The target is a DUF1904 domain-containing protein.

Target sequence: MPHIVFRGITTEQLKHISKPLVEELAEICECGTDNFTLELPSSTFVFNGEEIEAFPLIEVKWFERGQEIRNRFAKAITTYVMDFGLPEVEVVFTVFTESAYYINGKHCAS

Starting nanobody, numbered sequentially along the chain: EVQLVESGGGLVQAGGSLRLSCAASGRTFIIDFMGWFRQAPGKERTFVARIGIIFGGTYYADSVKGRFTISRDNAKNTVYLQMNSLKPEDTAIYYCAAESKDSGVNEYDYWGQGTQVTVSS

Predicted starting complex, target first:
């Protein structure tokens, strides 16, 4: 159930990478591609009172799979996004707690 | 293993052009990026350009923007560096490099032997 939030790229860019990226991430996790949600929220970066353009920031929200899998996940995301011709990409991980994740009113720990 | 072989270096007058080639062979399916670096005598190796293997996005050092173009031919596993408006300061050994899935980001783990480019005034 990885939920991946992309900031600092365009809708066209995300659409272009979505299929091959999810196929690679699903192989890394040994799961189906239907387990992935990709989101592009509207965002504005502000620095020193001004709107600025920042390097892409990608947040992976998931159930923990260990450092080795996390490293491969981060490398794959970074590689695909850098392939747009970008010099820097940031990836951060946020871990779900199973008892705090609800689907139709039922948590994932049960 | 990946092997990289550069070609196309030579002597050229300032203002001229050269096209470098880098042919990749072996386990080429593991390559994520290919690029060019250069090393002038007594200097450290510096980045010139890179291209992504999946979508072909390019990134250039400021010193070569607008003059150099990196491109690739996926069918031949070959990357090119078209160098236009050459200057004496472009004189260097030019190295092809590849970043594989097994290395870290911006860590090039495969290197060619280098090809000499000399730009005369």
């Amino acid at each position: 159930m990885p939920h991946i939030v992309f900031r600092g790229i365009t809708t066209e860019q995300l659409k272009h990478i979505s299929k091959p990226l999810v196929e690679e991430l699903a192989e890394i996790c040994e799961c189906g591609t239907d387990n992935f949600t990709l989101e592009l929220p509207s965002s504005t970066f502000v620095f020193n009172g001004e709107e600025i353009e920042a390097f892409p920031l990608i947040e992976v929200k998931w159930f923990e799979r260990g450092q080795e899998i996390r490293n491969r996940f981060a490398k794959a995301i970074t590689t695909y996004v850098m392939d747009f011709g970008l010099p820097e990409v940031e990836v951060v991980f946020t871990v779900f707690t199973e008892s705090a994740y609800y689907i139709n009113g039922k948590h994932c720990a049960s | 293993e990946v092997q990289l072989v550069e070609s196309g270096g030579g002597l050229v007058q300032a203002g001229g052009s050269l096209r470098l080639s880098c042919a990749a062979s072996g386990r080429t399916f593991i390559i994520d990026f290919m690029g060019w670096f250069r090393q002038a005598p007594g200097k450290e190796r510096t980045f010139v350009a890179r291209i992504g293997i999946i979508f072909g996005g390019t990134y250039y050092a400021d010193s070569v923007k607008g003059r150099f173009t990196i491109s690739r031919d996926n069918a031949k596993n070959t990357v090119y560096l078209q160098m236009n408006s050459l200057k004496p300061e472009d004189t260097a050994i030019y190295y092809c490099a590849a970043e594989s899935k097994d290395s870290g980001v911006n860590e090039y783990d495969y290197w060619g032997q280098g090809t000499q480019v000399t730009v005369s005034s």

Nothing here was measured: all structures and outcomes are computed predictions.

The first mutant carries N106S in the binder's CDR3, where the asparagine only grazes target M82 and P87. The change is predicted to be neutral for binding. Serine still brushes M82, suggesting a peripheral position. The starting design remains the parent sequence, which is replaced only when a mutant improves on it.

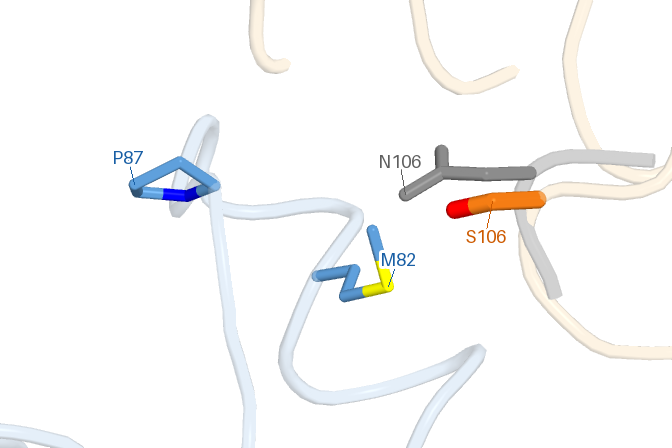
N106S near target M82 and P87, with the old side chain gray, the new one orange and target residues blue. Here and below, any dashes link polar atoms that lie close in one sampled model; only those that persist from model to model count as bonds in the text.

F33N replaces a CDR1 ring that rests against target T79, M82 and D83. With this mutation, the complex is expected to be far less stable. The mutant cannot be placed reliably on the target, probably because a small polar amide cannot cover the helix surface as phenylalanine does.

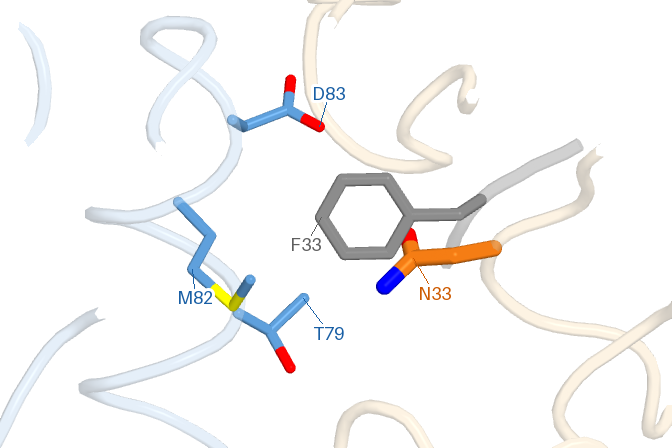
F33N beside target T79, M82 and D83.

G56Y/G57L changes two CDR2 glycines whose backbones hydrogen-bond to target D83. Predicted binding comes out much weaker than for the parent sequence. No convincing complex forms in the model. Bulky side chains may distort the turn around D83, though either mutation could be responsible.

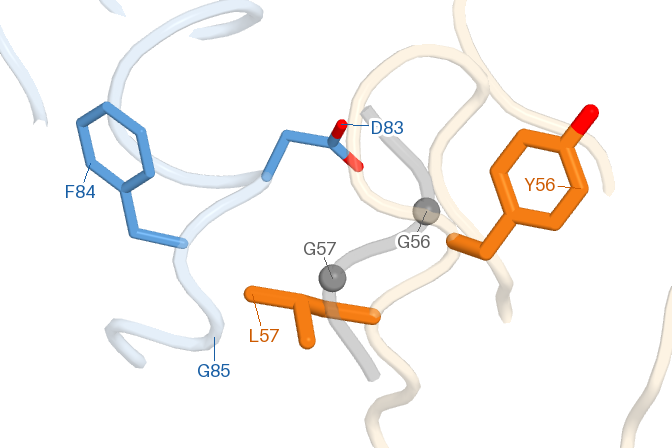
G56Y/G57L near target D83, F84 and G85.

R50P/Y59H alters CDR2 residues that hydrogen-bond to the backbone of target L86 and lean on target P87, respectively. The pair is predicted to hurt binding badly. The binder's position becomes uncertain, perhaps because proline disturbs the strand supporting the loop, although histidine may contribute.

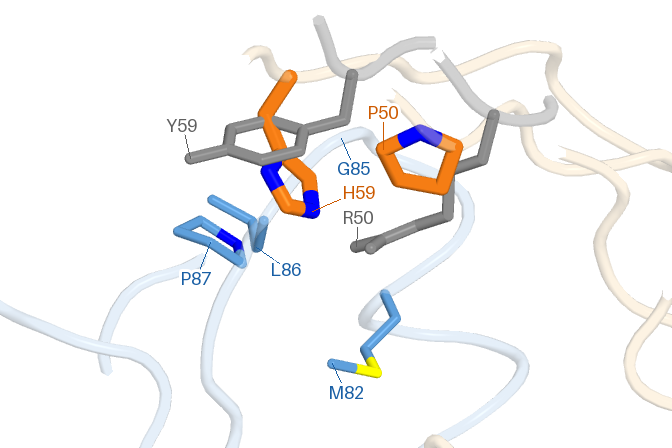
R50P/Y59H with target M82, G85, L86 and P87.

R50F/N106S replaces the same arginine, the partner of target L86, along with the asparagine near target M82 and P87. The modelled complex is about as stable as before. F50 lies against target G85 and P87, binder F55 gains contact with target F84, and binder G56 loses its bond to target D83. New packing plausibly offsets the lost hydrogen bonds.

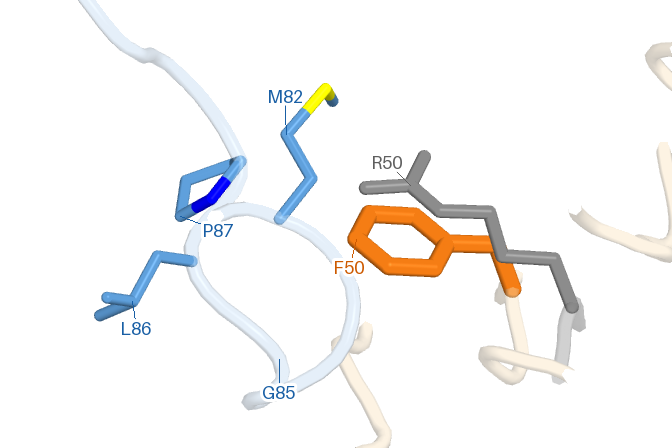
R50F beside target M82, G85, L86 and P87.

R50L/V105S changes that arginine together with a CDR3 valine nestled among target K75, T78 and M82. Computed binding is far weaker than for the parent sequence, and no dependable arrangement emerges. Losing the valine's nonpolar packing is a likely cause, but its effect cannot be separated from that of R50L.

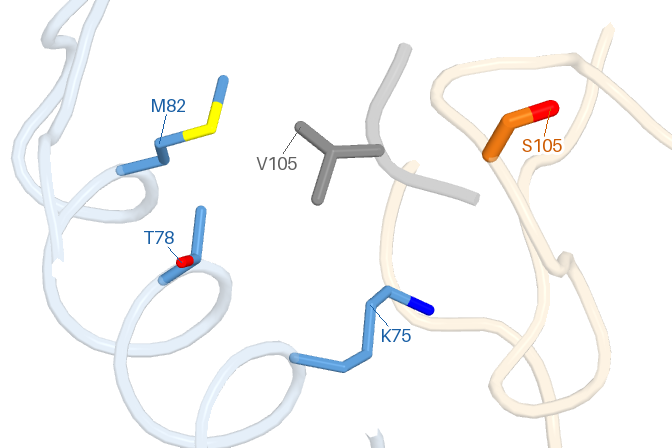
V105S laid onto the parent's pose, with target K75, T78 and M82.

In S100G/G104A, the original serine binds target K75 through its backbone, while the glycine just brushes that lysine. The change is predicted to make little difference. Both contacts persist, as is reasonable for a bond that needs no side chain and a contact so light.

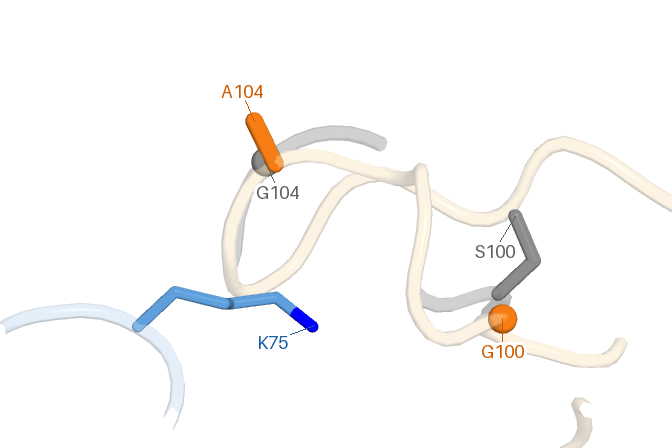
S100G/G104A around target K75.

I53M/K101R changes an isoleucine that skims target D83 and a lysine that forms a salt bridge with target E24. If the binder acquires both, the complex is expected to be more stable. The M53 backbone hydrogen-bonds to D83, R101 keeps the salt bridge, and binder D32 gains a hydrogen bond to target T79. The added bonds may explain the gain, though neither mutation can be credited alone. This mutant becomes the parent sequence.

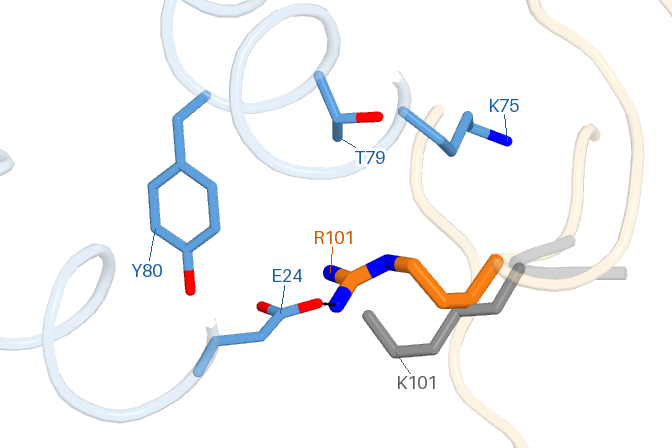
K101R with target E24, K75, T79 and Y80.

T58Q lengthens a CDR2 residue in faint contact with target G85. Predicted binding comes out about equal to that of the parent sequence. Glutamine touches G85 just as lightly, so its extra reach seems to find no partner.

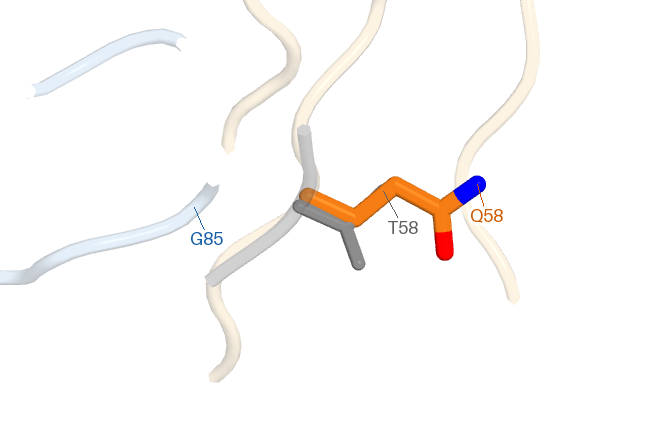
T58Q near target G85.

R50K/G52S affects the arginine, which here rests on target M82 and bonds to the L86 backbone, and a glycine at the edge of target D83. The change is predicted to hurt binding severely, leaving no trustworthy placement. Lysine may fail to reproduce arginine's hydrogen bond, or serine may crowd the loop.

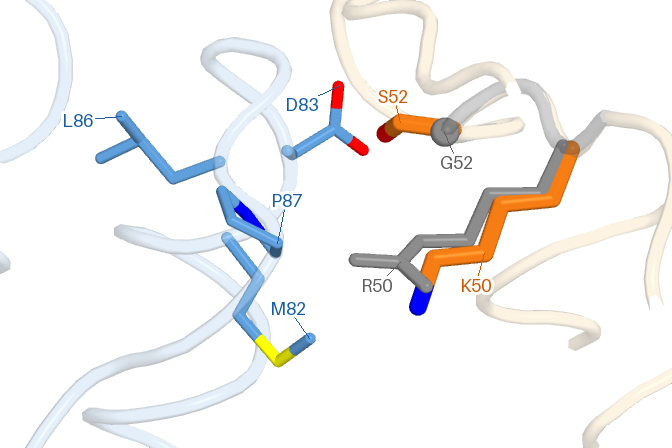
R50K/G52S laid onto the parent's pose, with target M82, D83, L86 and P87.

G56H/T58H replaces a glycine bonded to target D83 and the threonine beside target G85. The complex is expected to be much less stable. The histidines keep those contacts, but binder G57 loses a backbone bond to D83, and binder D32 loses its salt bridge to target K75 and its hydrogen bond to T79. Added bulk may shift how the binder sits.

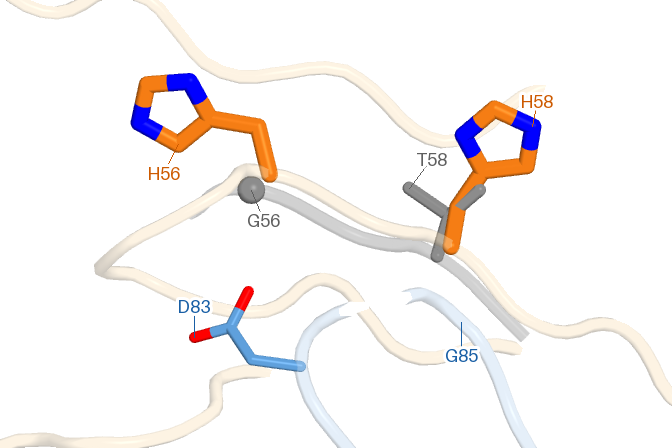
G56H/T58H beside target D83 and G85.

Y59N removes the ring that lies against target P87. Modelled binding is weaker than for the parent sequence. Asparagine still touches P87 and bonds to the target's G85 backbone, while binder I54 gains packing against target D83 and binder G57 loses a bond to it. The new contacts apparently do not repay that loss and the loss of an aromatic face against proline.

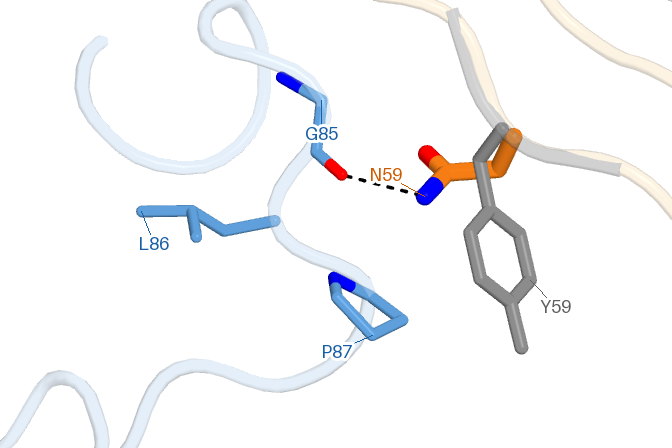
Y59N with target G85, L86 and P87.

F29S/F55V replaces two phenylalanines: F29 has no lasting target contact, while F55 touches target H16, I17, Y80 and D83 and bonds to D83 through its backbone. The change is predicted to help binding. V55 keeps the bond and sits against target H16, D83 and F84, while S29 still has no steady partner. Binder D32 loses its polar links to target K75 and T79, so the contacts do not readily explain the gain. Both mutations join the parent sequence.

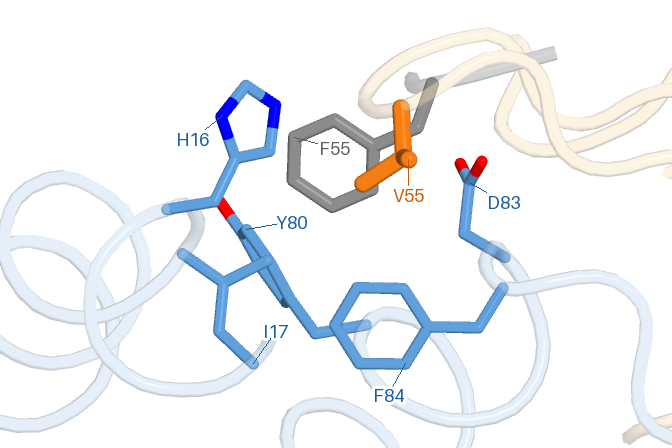
F55V among target H16, I17, Y80, D83 and F84.

V55R changes the new valine, which contacts target H16, D83 and F84. With arginine there, the complex is expected to be far less stable. No reliable binding mode is found, probably because a long, charged side chain fits poorly on a patch that accepts nonpolar valine and phenylalanine.

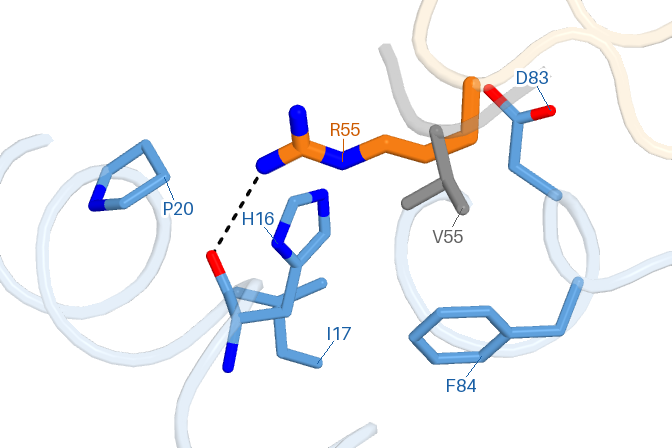
V55R near target H16, I17, P20, D83 and F84.

G52N/T58S alters residues that lightly touch target D83 and G85, respectively. Predicted binding comes out much weaker than for the parent sequence, with no well-defined complex. Both mutants that give position 52 a side chain fare badly, hinting at a lack of room, although neither changes it alone.

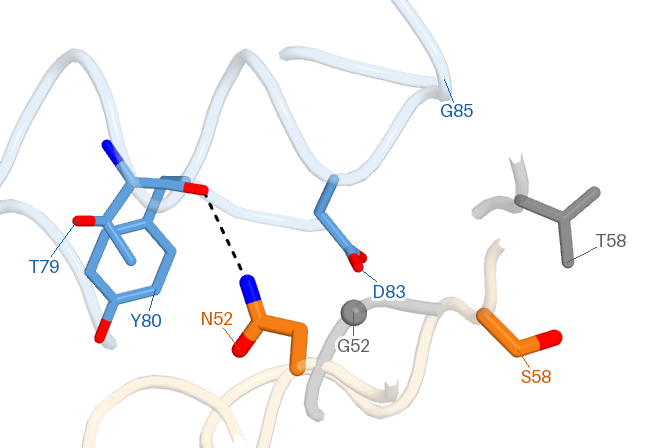
G52N/T58S with target T79, Y80, D83 and G85.

I54H replaces an isoleucine that rests on target Y80 and bonds to target D83 through its backbone. The mutation is predicted to strengthen binding. Histidine keeps both contacts, and binder D32 regains its salt bridge with target K75. A flat, polar ring may suit the neighbouring tyrosine better. I54H is carried forward.

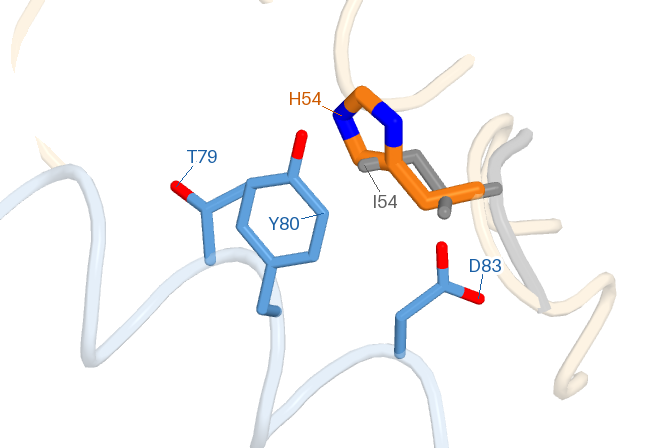
I54H beside target T79, Y80 and D83.

D32N/Y59Q changes the aspartate that pairs with target K75 and touches T79, along with the tyrosine on target P87. The modelled complex is less stable. N32 still touches T79 but has no charge for the salt bridge. Q59 leaves P87 and bonds to the target's L86 backbone, while binder R50 loses its own bond there. Either mutation could account for the decline, and neither is kept.

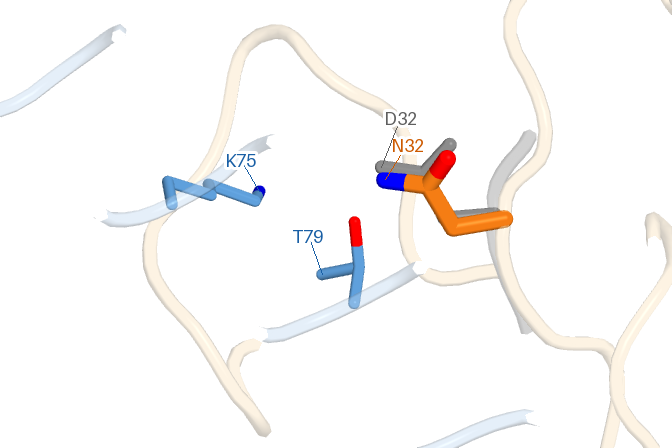
D32N near target K75 and T79.

The best design carries F29S/I53M/I54H/F55V/K101R. It is predicted to bind far better than the starting nanobody, with moderate confidence in the modelled interface.

Final sequence: EVQLVESGGGLVQAGGSLRLSCAASGRTSIIDFMGWFRQAPGKERTFVARIGMHVGGTYYADSVKGRFTISRDNAKNTVYLQMNSLKPEDTAIYYCAAESRDSGVNEYDYWGQGTQVTVSS

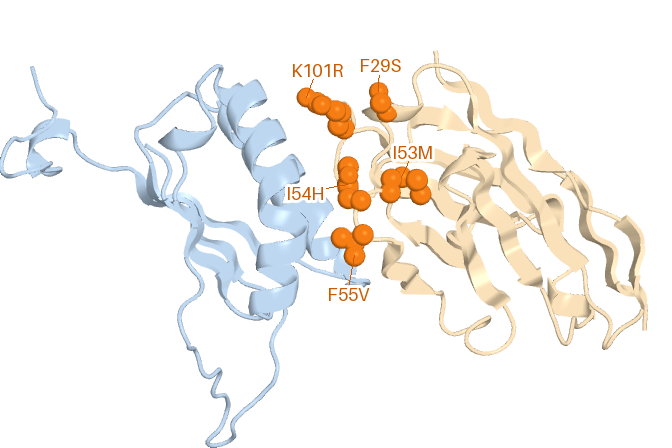
The final complex, with the target pale blue, the binder pale orange and the side chains that differ from the start as orange spheres.

The predictions favor a binder whose CDR2 backbone, from position 53 to 57, surrounds target D83 with hydrogen bonds. The best version has methionine at 53, histidine at 54 against target Y80, nonpolar valine at 55, and glycines at 52, 56 and 57. Around this loop, they favor aromatic F33 over target T79 and M82, aromatic Y59 on target P87, and nonpolar V105 by target T78 and M82. Target K75 is met by the binder's acidic D32 and E99 and by the backbones of S100 and S103. Binder position 50 accepts arginine for hydrogen bonding or phenylalanine for packing. R101 is retained, although its salt bridge to target E24 is not among the final contacts.

The predictions argue against asparagine in place of the rings at binder positions 33 and 59, and against arginine at 55. With less certainty, because the evidence comes from paired mutations, they also disfavor side chains on the CDR2 glycines, serine at 105, loss of the charge at 32, and proline, leucine or lysine at 50.